Mutating a minibinder against a bacterial ACT domain-containing protein

The target is a bacterial protein containing an ACT domain. Its site combines helical surface, loops and a strand near the end of the chain.

Target sequence: MYSPDIAHAKSRRLLTLELLVGPLAICRLPSDAAIPTWASGGPLLAIVRTKGELSITCAEELMPPTLDASRDWRALALRGPFDHGLVGVLLEVAEPLARAKVSIMPIATYDTDYVLVRTMQLPLAVATLRAAGHTVLADAPLPGRTSVTSPL

Starting binder, 65 residues: GREYFFIAYLDDRGRVIIPVYDEETNQPVKQLAVPGYTREAWERLKNDPRFLGFLARIVLRALAQ

All structures and binding effects reported here are computational predictions, not measurements. The starting binder has no reliable modelled position on the target. Every mutation is in the binder, and each mutant is made from, and compared with, the best design so far.

Q: Do p.Arg2Lys, p.Phe6Met, p.Leu10Gln and p.Leu52Ala, three in the first strand and one in the second helix, leave predicted binding better or worse?

A: Neither; it looks about equal. The mutant also lacks a dependable placement, so the starting design stays.

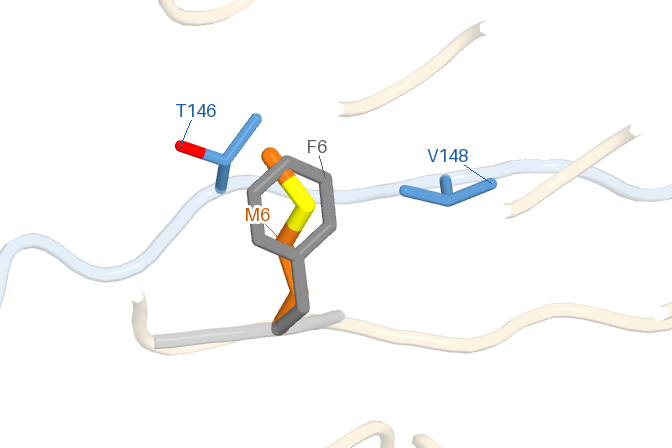
The binder's p.Phe6Met near target Thr146 and Val148, with the old side chain gray, the new one orange and target residues blue. Only one of the repeated predictions is pictured each time, with dashes for its possible hydrogen bonds; the discussion ignores those that don't recur across predictions.

Q: Are p.Ala8Pro in the first strand and p.Asn47Asp in a loop predicted to strengthen or weaken binding?

A: Neither; predicted binding stays about the same. There is still no trustworthy interface to read, and neither mutation is kept.

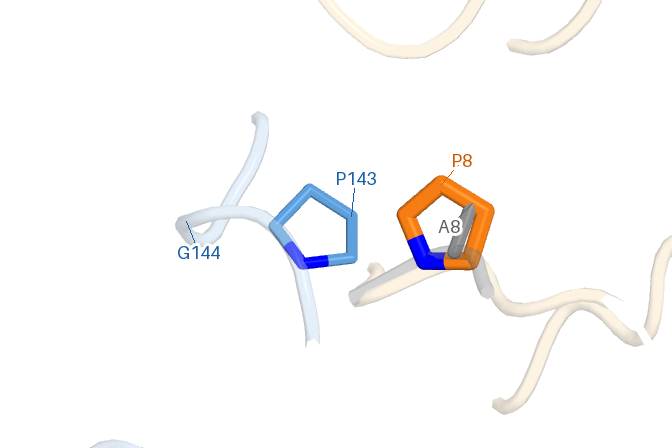
The binder's p.Ala8Pro near target Pro143 and Gly144.

Q: What happens to binding with p.Gly1Leu at the chain's start, p.Pro19Trp and p.Gln31Met in the second and third strands, and p.Lys46Tyr in the first helix?

A: It is predicted to go up, and all four are carried forward. The binder now settles into place. Leu1 lies against the target's Thr149 and Pro151, Trp19 against its Met120 and Pro123, and Tyr46 against its Pro141 and Pro143; Met31 makes no lasting contact. Large hydrophobic side chains plausibly suit these proline-rich patches, though no single mutation can take the credit.

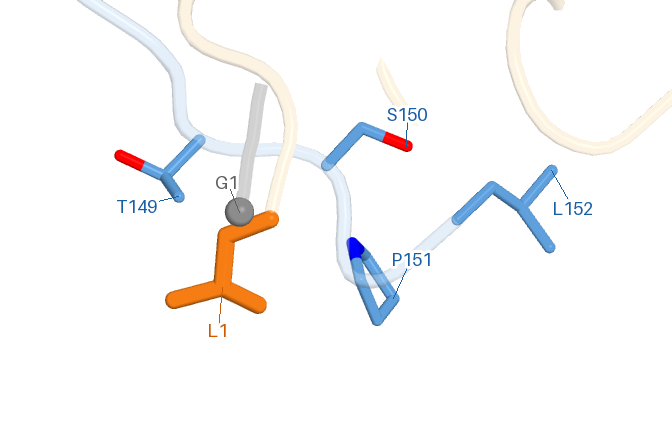
The binder's p.Gly1Leu beside target Thr149, Ser150, Pro151 and Leu152.

Q: The binder's first strand pairs with the target's, Arg2 making a backbone hydrogen bond to Ser150 and Phe6 one to Thr146. Binder Glu3 hydrogen-bonds to target Thr149, while Phe6 and the second helix's Leu60 rest on target Val148. Should we expect p.Arg2Thr, p.Glu3Thr, p.Phe6Leu and p.Leu60Thr to leave binding intact, or change it?

A: Change it, for the worse, in the prediction. The placement becomes uncertain and the mutant is dropped. Smaller side chains may cover the target's strand less well.

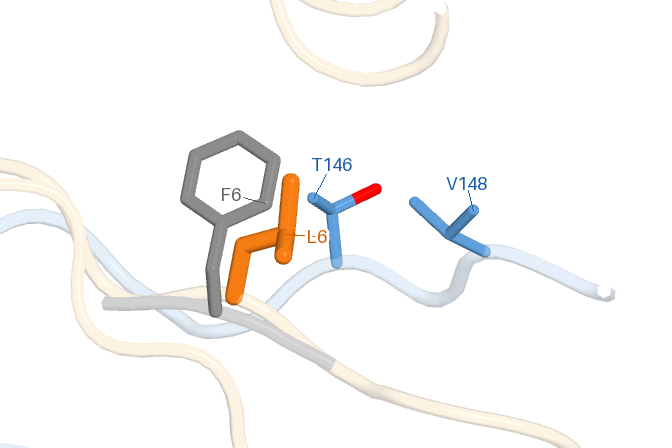
The binder's p.Phe6Leu beside target Thr146 and Val148.

Q: Binder Phe6 covers target Thr146 and Val148, and Ala56 in the second helix grazes Val148. Do p.Phe6Lys and p.Ala56Val leave predicted binding better or worse?

A: Far worse, with no reliable placement, so neither is kept. A charged lysine probably makes a poor cover for valine, although the bulkier Val56 may contribute.

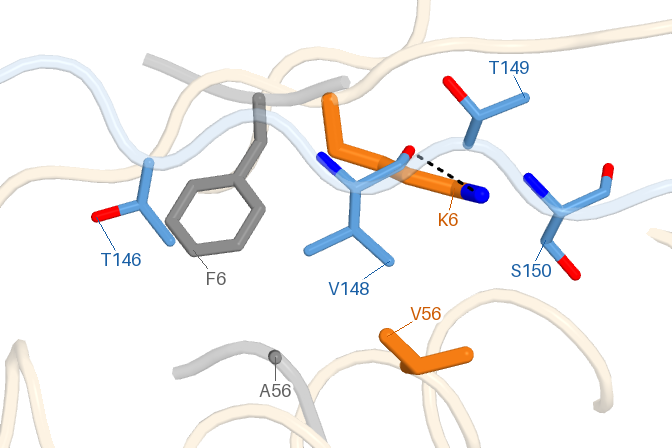
The binder's p.Phe6Lys and p.Ala56Val near target Thr146 and Val148 to Ser150.

Q: In the first strand, binder Ile7 nestles against target Pro123, Leu124 and Arg145, while Leu10 brushes target Ala140. Are p.Ile7Leu and p.Leu10Ile predicted to strengthen or weaken binding?

A: Neither; predicted binding stays about the same, and the best design so far stands. Leu7 keeps those neighbors and adds target Ala127, and Ile10 remains peripheral. Preserving size and hydrophobicity seems to be tolerated.

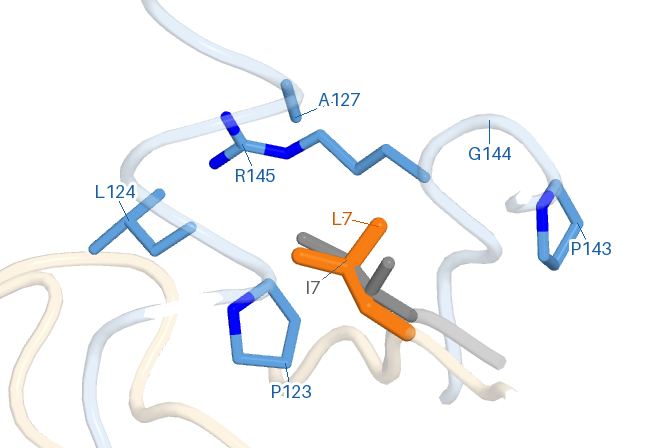
The binder's p.Ile7Leu among target Pro123, Leu124, Ala127 and Arg145.

Q: Binder Ile7 occupies that same patch. In the first helix, Arg39 and Trp42 hydrogen-bond to the backbone of target Asp139 and Pro141 respectively, and Trp42 and Glu43 press on Pro141. What happens to binding with p.Ile7Trp, p.Arg39Phe, p.Trp42Ser and p.Glu43Tyr?

A: It is predicted to go down, and the mutant, no longer reliably placed, is discarded. Phenylalanine and serine probably cannot reproduce those hydrogen bonds, and tryptophan may crowd position 7.

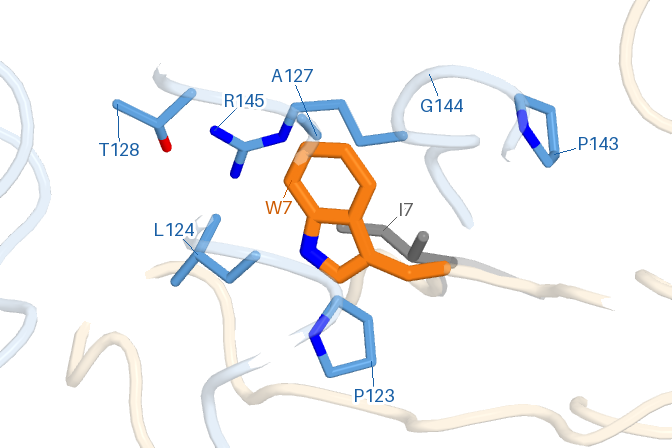
The binder's p.Ile7Trp, laid onto the earlier design's pose, near target Pro123, Leu124, Ala127 and Arg145.

Q: Glu23, in a binder loop, forms a salt bridge with target Arg145. In the second helix, Leu52 and Leu63 skim target Thr146 and Ser150 respectively. Should we expect p.Glu23Lys, p.Leu52Val and p.Leu63Ile to leave binding intact, or change it?

A: Leave it intact, as modelled, and none is kept. Lys23 hydrogen-bonds to target Ser147, Val52 sits closer against Thr146 and Ile63 stays marginal, while binder Glu3 loses target Thr149. Gains may offset losses, and the salt bridge appears replaceable.

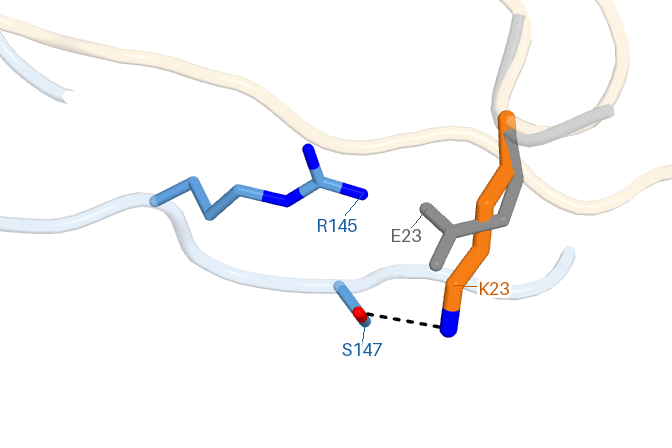
The binder's p.Glu23Lys near target Arg145 and Ser147.

Q: Binder Ala8 lightly touches target Leu142 and Pro143, and Leu10 brushes target Ala140. Do p.Ala8Pro and p.Leu10Gln leave predicted binding better or worse?

A: Far better, and both are carried forward. Pro8 sits against target Pro143, binder Tyr46 gains contact with target Leu142, and Gln10 stays peripheral. Proline may fit and stiffen this spot, though it is not tested alone. Both mutations appeared earlier in mutants showing no gain, perhaps because there was no settled interface to refine.

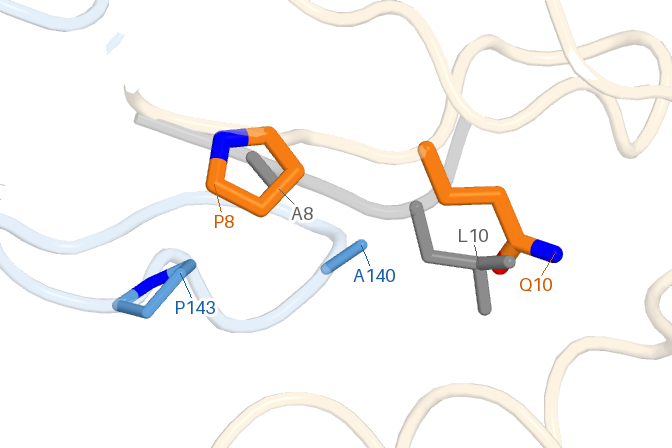
The binder's p.Ala8Pro and p.Leu10Gln beside target Pro143 and Ala140.

Q: Binder Phe6 covers the target's strand, while Tyr21, in the second strand, hydrogen-bonds to target Met120's backbone and leans on Leu124. Are p.Phe6Ala and p.Tyr21Lys predicted to strengthen or weaken binding?

A: Predicted to weaken it greatly, so they are dropped. The placement becomes unreliable, plausibly because aromatic cover disappears from both strand and helix.

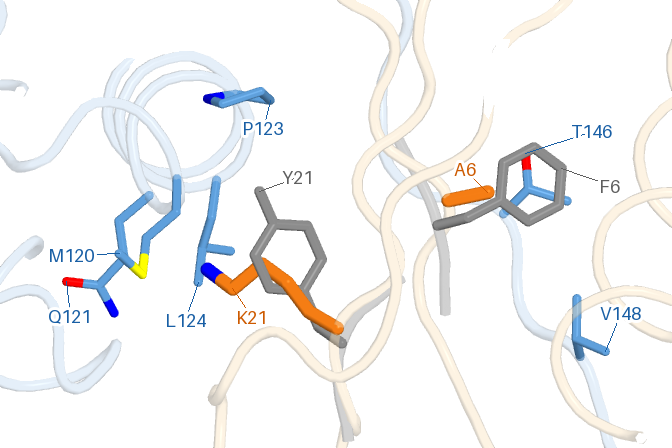
The binder's p.Phe6Ala and p.Tyr21Lys, laid onto the earlier design's pose, near target Thr146, Val148, Met120 and Leu124.

Q: Binder Arg2 bonds through its backbone to target Ser150 and touches Leu152. Gln10 grazes target Ala140, and Ala62 in the second helix has no steady contact. What happens to binding with p.Arg2Lys, p.Gln10Leu and p.Ala62Gly?

A: It is predicted to go up, and this becomes the best design so far. Lys2 keeps the backbone bond, while Leu10 and Gly62 make no lasting contact. Binder Glu24 loses a hydrogen bond to target Lys101, and Leu60 leaves target Val148, so the contacts do not explain the gain. Gln10 appears dispensable.

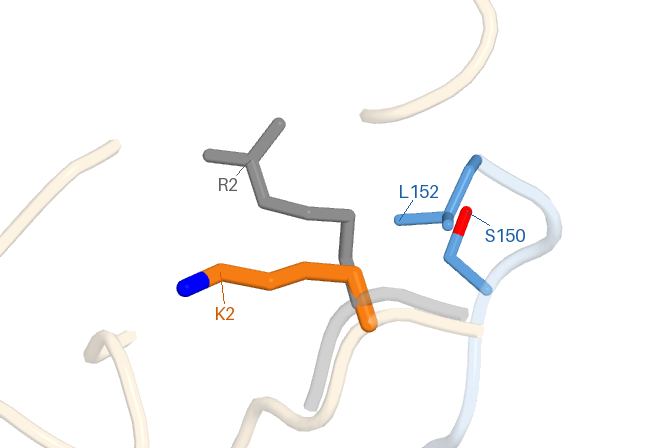
The binder's p.Arg2Lys beside target Ser150 and Leu152.

Q: Binder Glu3 hydrogen-bonds to target Thr149, and Tyr4 pairs with target Val148's backbone while resting on Ser150. Glu24 and Ala56 only skim target Lys101 and Val148 respectively. Should we expect p.Glu3Gly, p.Tyr4Leu, p.Glu24Asp and p.Ala56Gly to leave binding intact, or change it?

A: Change it, for the worse, in the prediction, and none is kept. Leu4 retains the backbone bond and Asp24 stays marginal, but both glycines lose contact, and binder Tyr46 leaves target Leu142. New packing on target Val148 and Gly144 apparently cannot compensate. Glycine may also loosen the strand and helix.

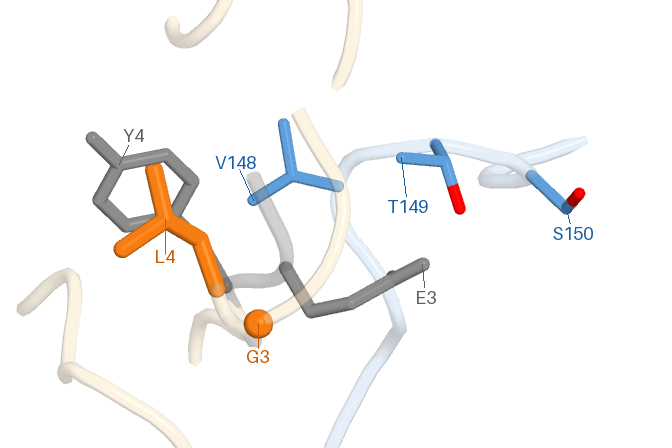
The binder's p.Tyr4Leu and p.Glu3Gly beside target Val148, Thr149 and Ser150.

Q: Binder Phe5 and Ile7 both lie against target Leu124 and Arg145, and Glu23 pairs with that arginine's charge. Do p.Phe5Arg, p.Ile7Val and p.Glu23Tyr leave predicted binding better or worse?

A: Far worse, with no dependable placement, and the mutant is discarded. An arginine beside target Arg145, with the neighboring acid removed, may be repelled, and valine offers less hydrophobic surface.

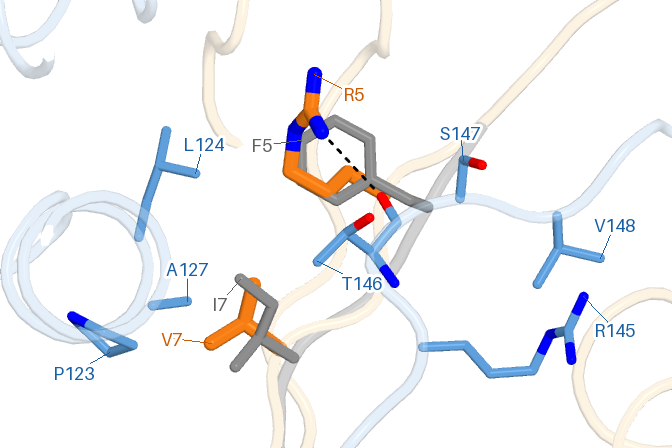
The binder's p.Ile7Val and p.Phe5Arg near target Pro123, Leu124 and Arg145.

Q: Binder Ile7, Tyr9 and Trp19 surround target Pro123, with Tyr9 also reaching target Leu142 and Trp19 reaching Met120. Are p.Ile7Thr, p.Tyr9Lys and p.Trp19Tyr predicted to strengthen or weaken binding?

A: Predicted to weaken it greatly, so none is kept. The binder loses its settled position, probably because this hydrophobic cluster becomes smaller and more polar.

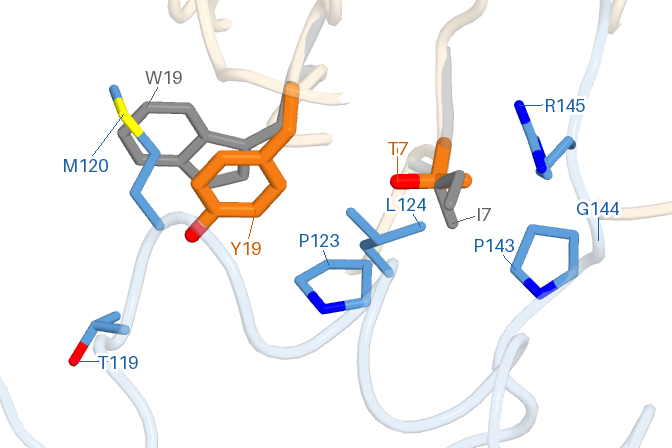
The binder's p.Ile7Thr and p.Trp19Tyr near target Met120, Pro123, Leu124 and Arg145.

Q: In a binder loop, Glu24 grazes target Lys101 and Pro28 rests on target Met120, while Leu52 skims target Thr146. What happens to binding with p.Glu24Pro, p.Pro28Thr and p.Leu52Phe?

A: It is predicted to fall sharply, and the mutant, its placement uncertain, is dropped. Moving a proline may reshape the loop, or phenylalanine may be too bulky.

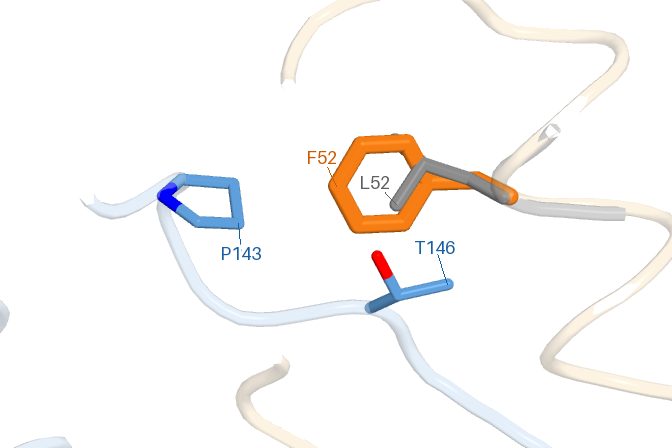
The binder's p.Leu52Phe, laid onto the earlier design's pose, near target Pro143 and Thr146.

Q: Binder loop residues Asp12 and Asn47 make no steady contact with the target. Should we expect p.Asp12Ser and p.Asn47Asp to leave binding intact, or change it?

A: Leave it intact, as modelled, and neither is kept. Both positions stay off the interface, which probably explains the tolerance, although binder Tyr46 loses target Leu142.

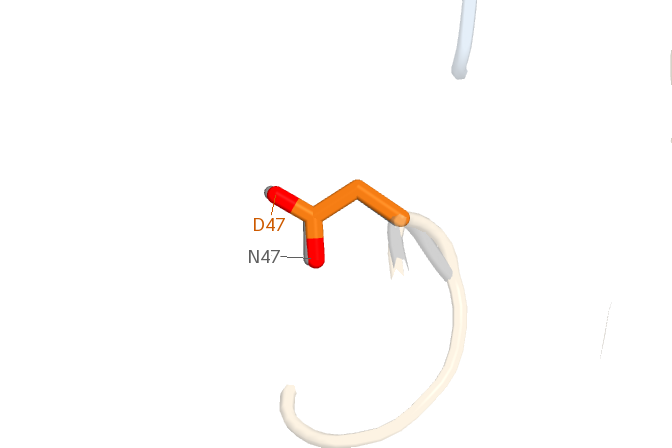
The binder's p.Asn47Asp, with no target residue close enough to be drawn.

The best design overall carries p.Gly1Leu, p.Arg2Lys, p.Ala8Pro, p.Pro19Trp, p.Gln31Met, p.Lys46Tyr and p.Ala62Gly. It is predicted to bind far better than the start, with a confidently modelled interface.

Final binder: LKEYFFIPYLDDRGRVIIWVYDEETNQPVKMLAVPGYTREAWERLYNDPRFLGFLARIVLRGLAQ

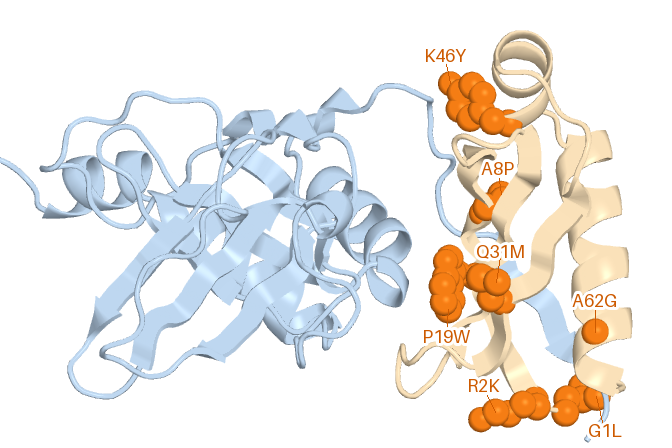
The whole final complex, with the target pale blue, the binder pale orange and side chains that differ from the start as orange spheres.

The predictions favor a binder strand whose positions 2, 4 and 6 pair with the target's backbone from Ser150 to Thr146, with Phe6 covering Val148 and Glu3 bonding to Thr149. Against the target's Met120, Pro123 and Leu124, they favor the binder's aromatic Phe5, Tyr9, Trp19 and Tyr21, with isoleucine or leucine at 7. Along the target's Asp139 to Pro143 loop, they favor binder Pro8, the rings of Trp42 and Tyr46, and hydrogen bonds from Arg39 and Trp42.

They disfavor shrinking or charging these hydrophobic side chains, putting glycine in the pairing strand, and moving the binder's loop proline from position 28. Binder positions 10, 12 and 47 look more forgiving. Because the mutations came in groups, these preferences remain inferences about individual residues.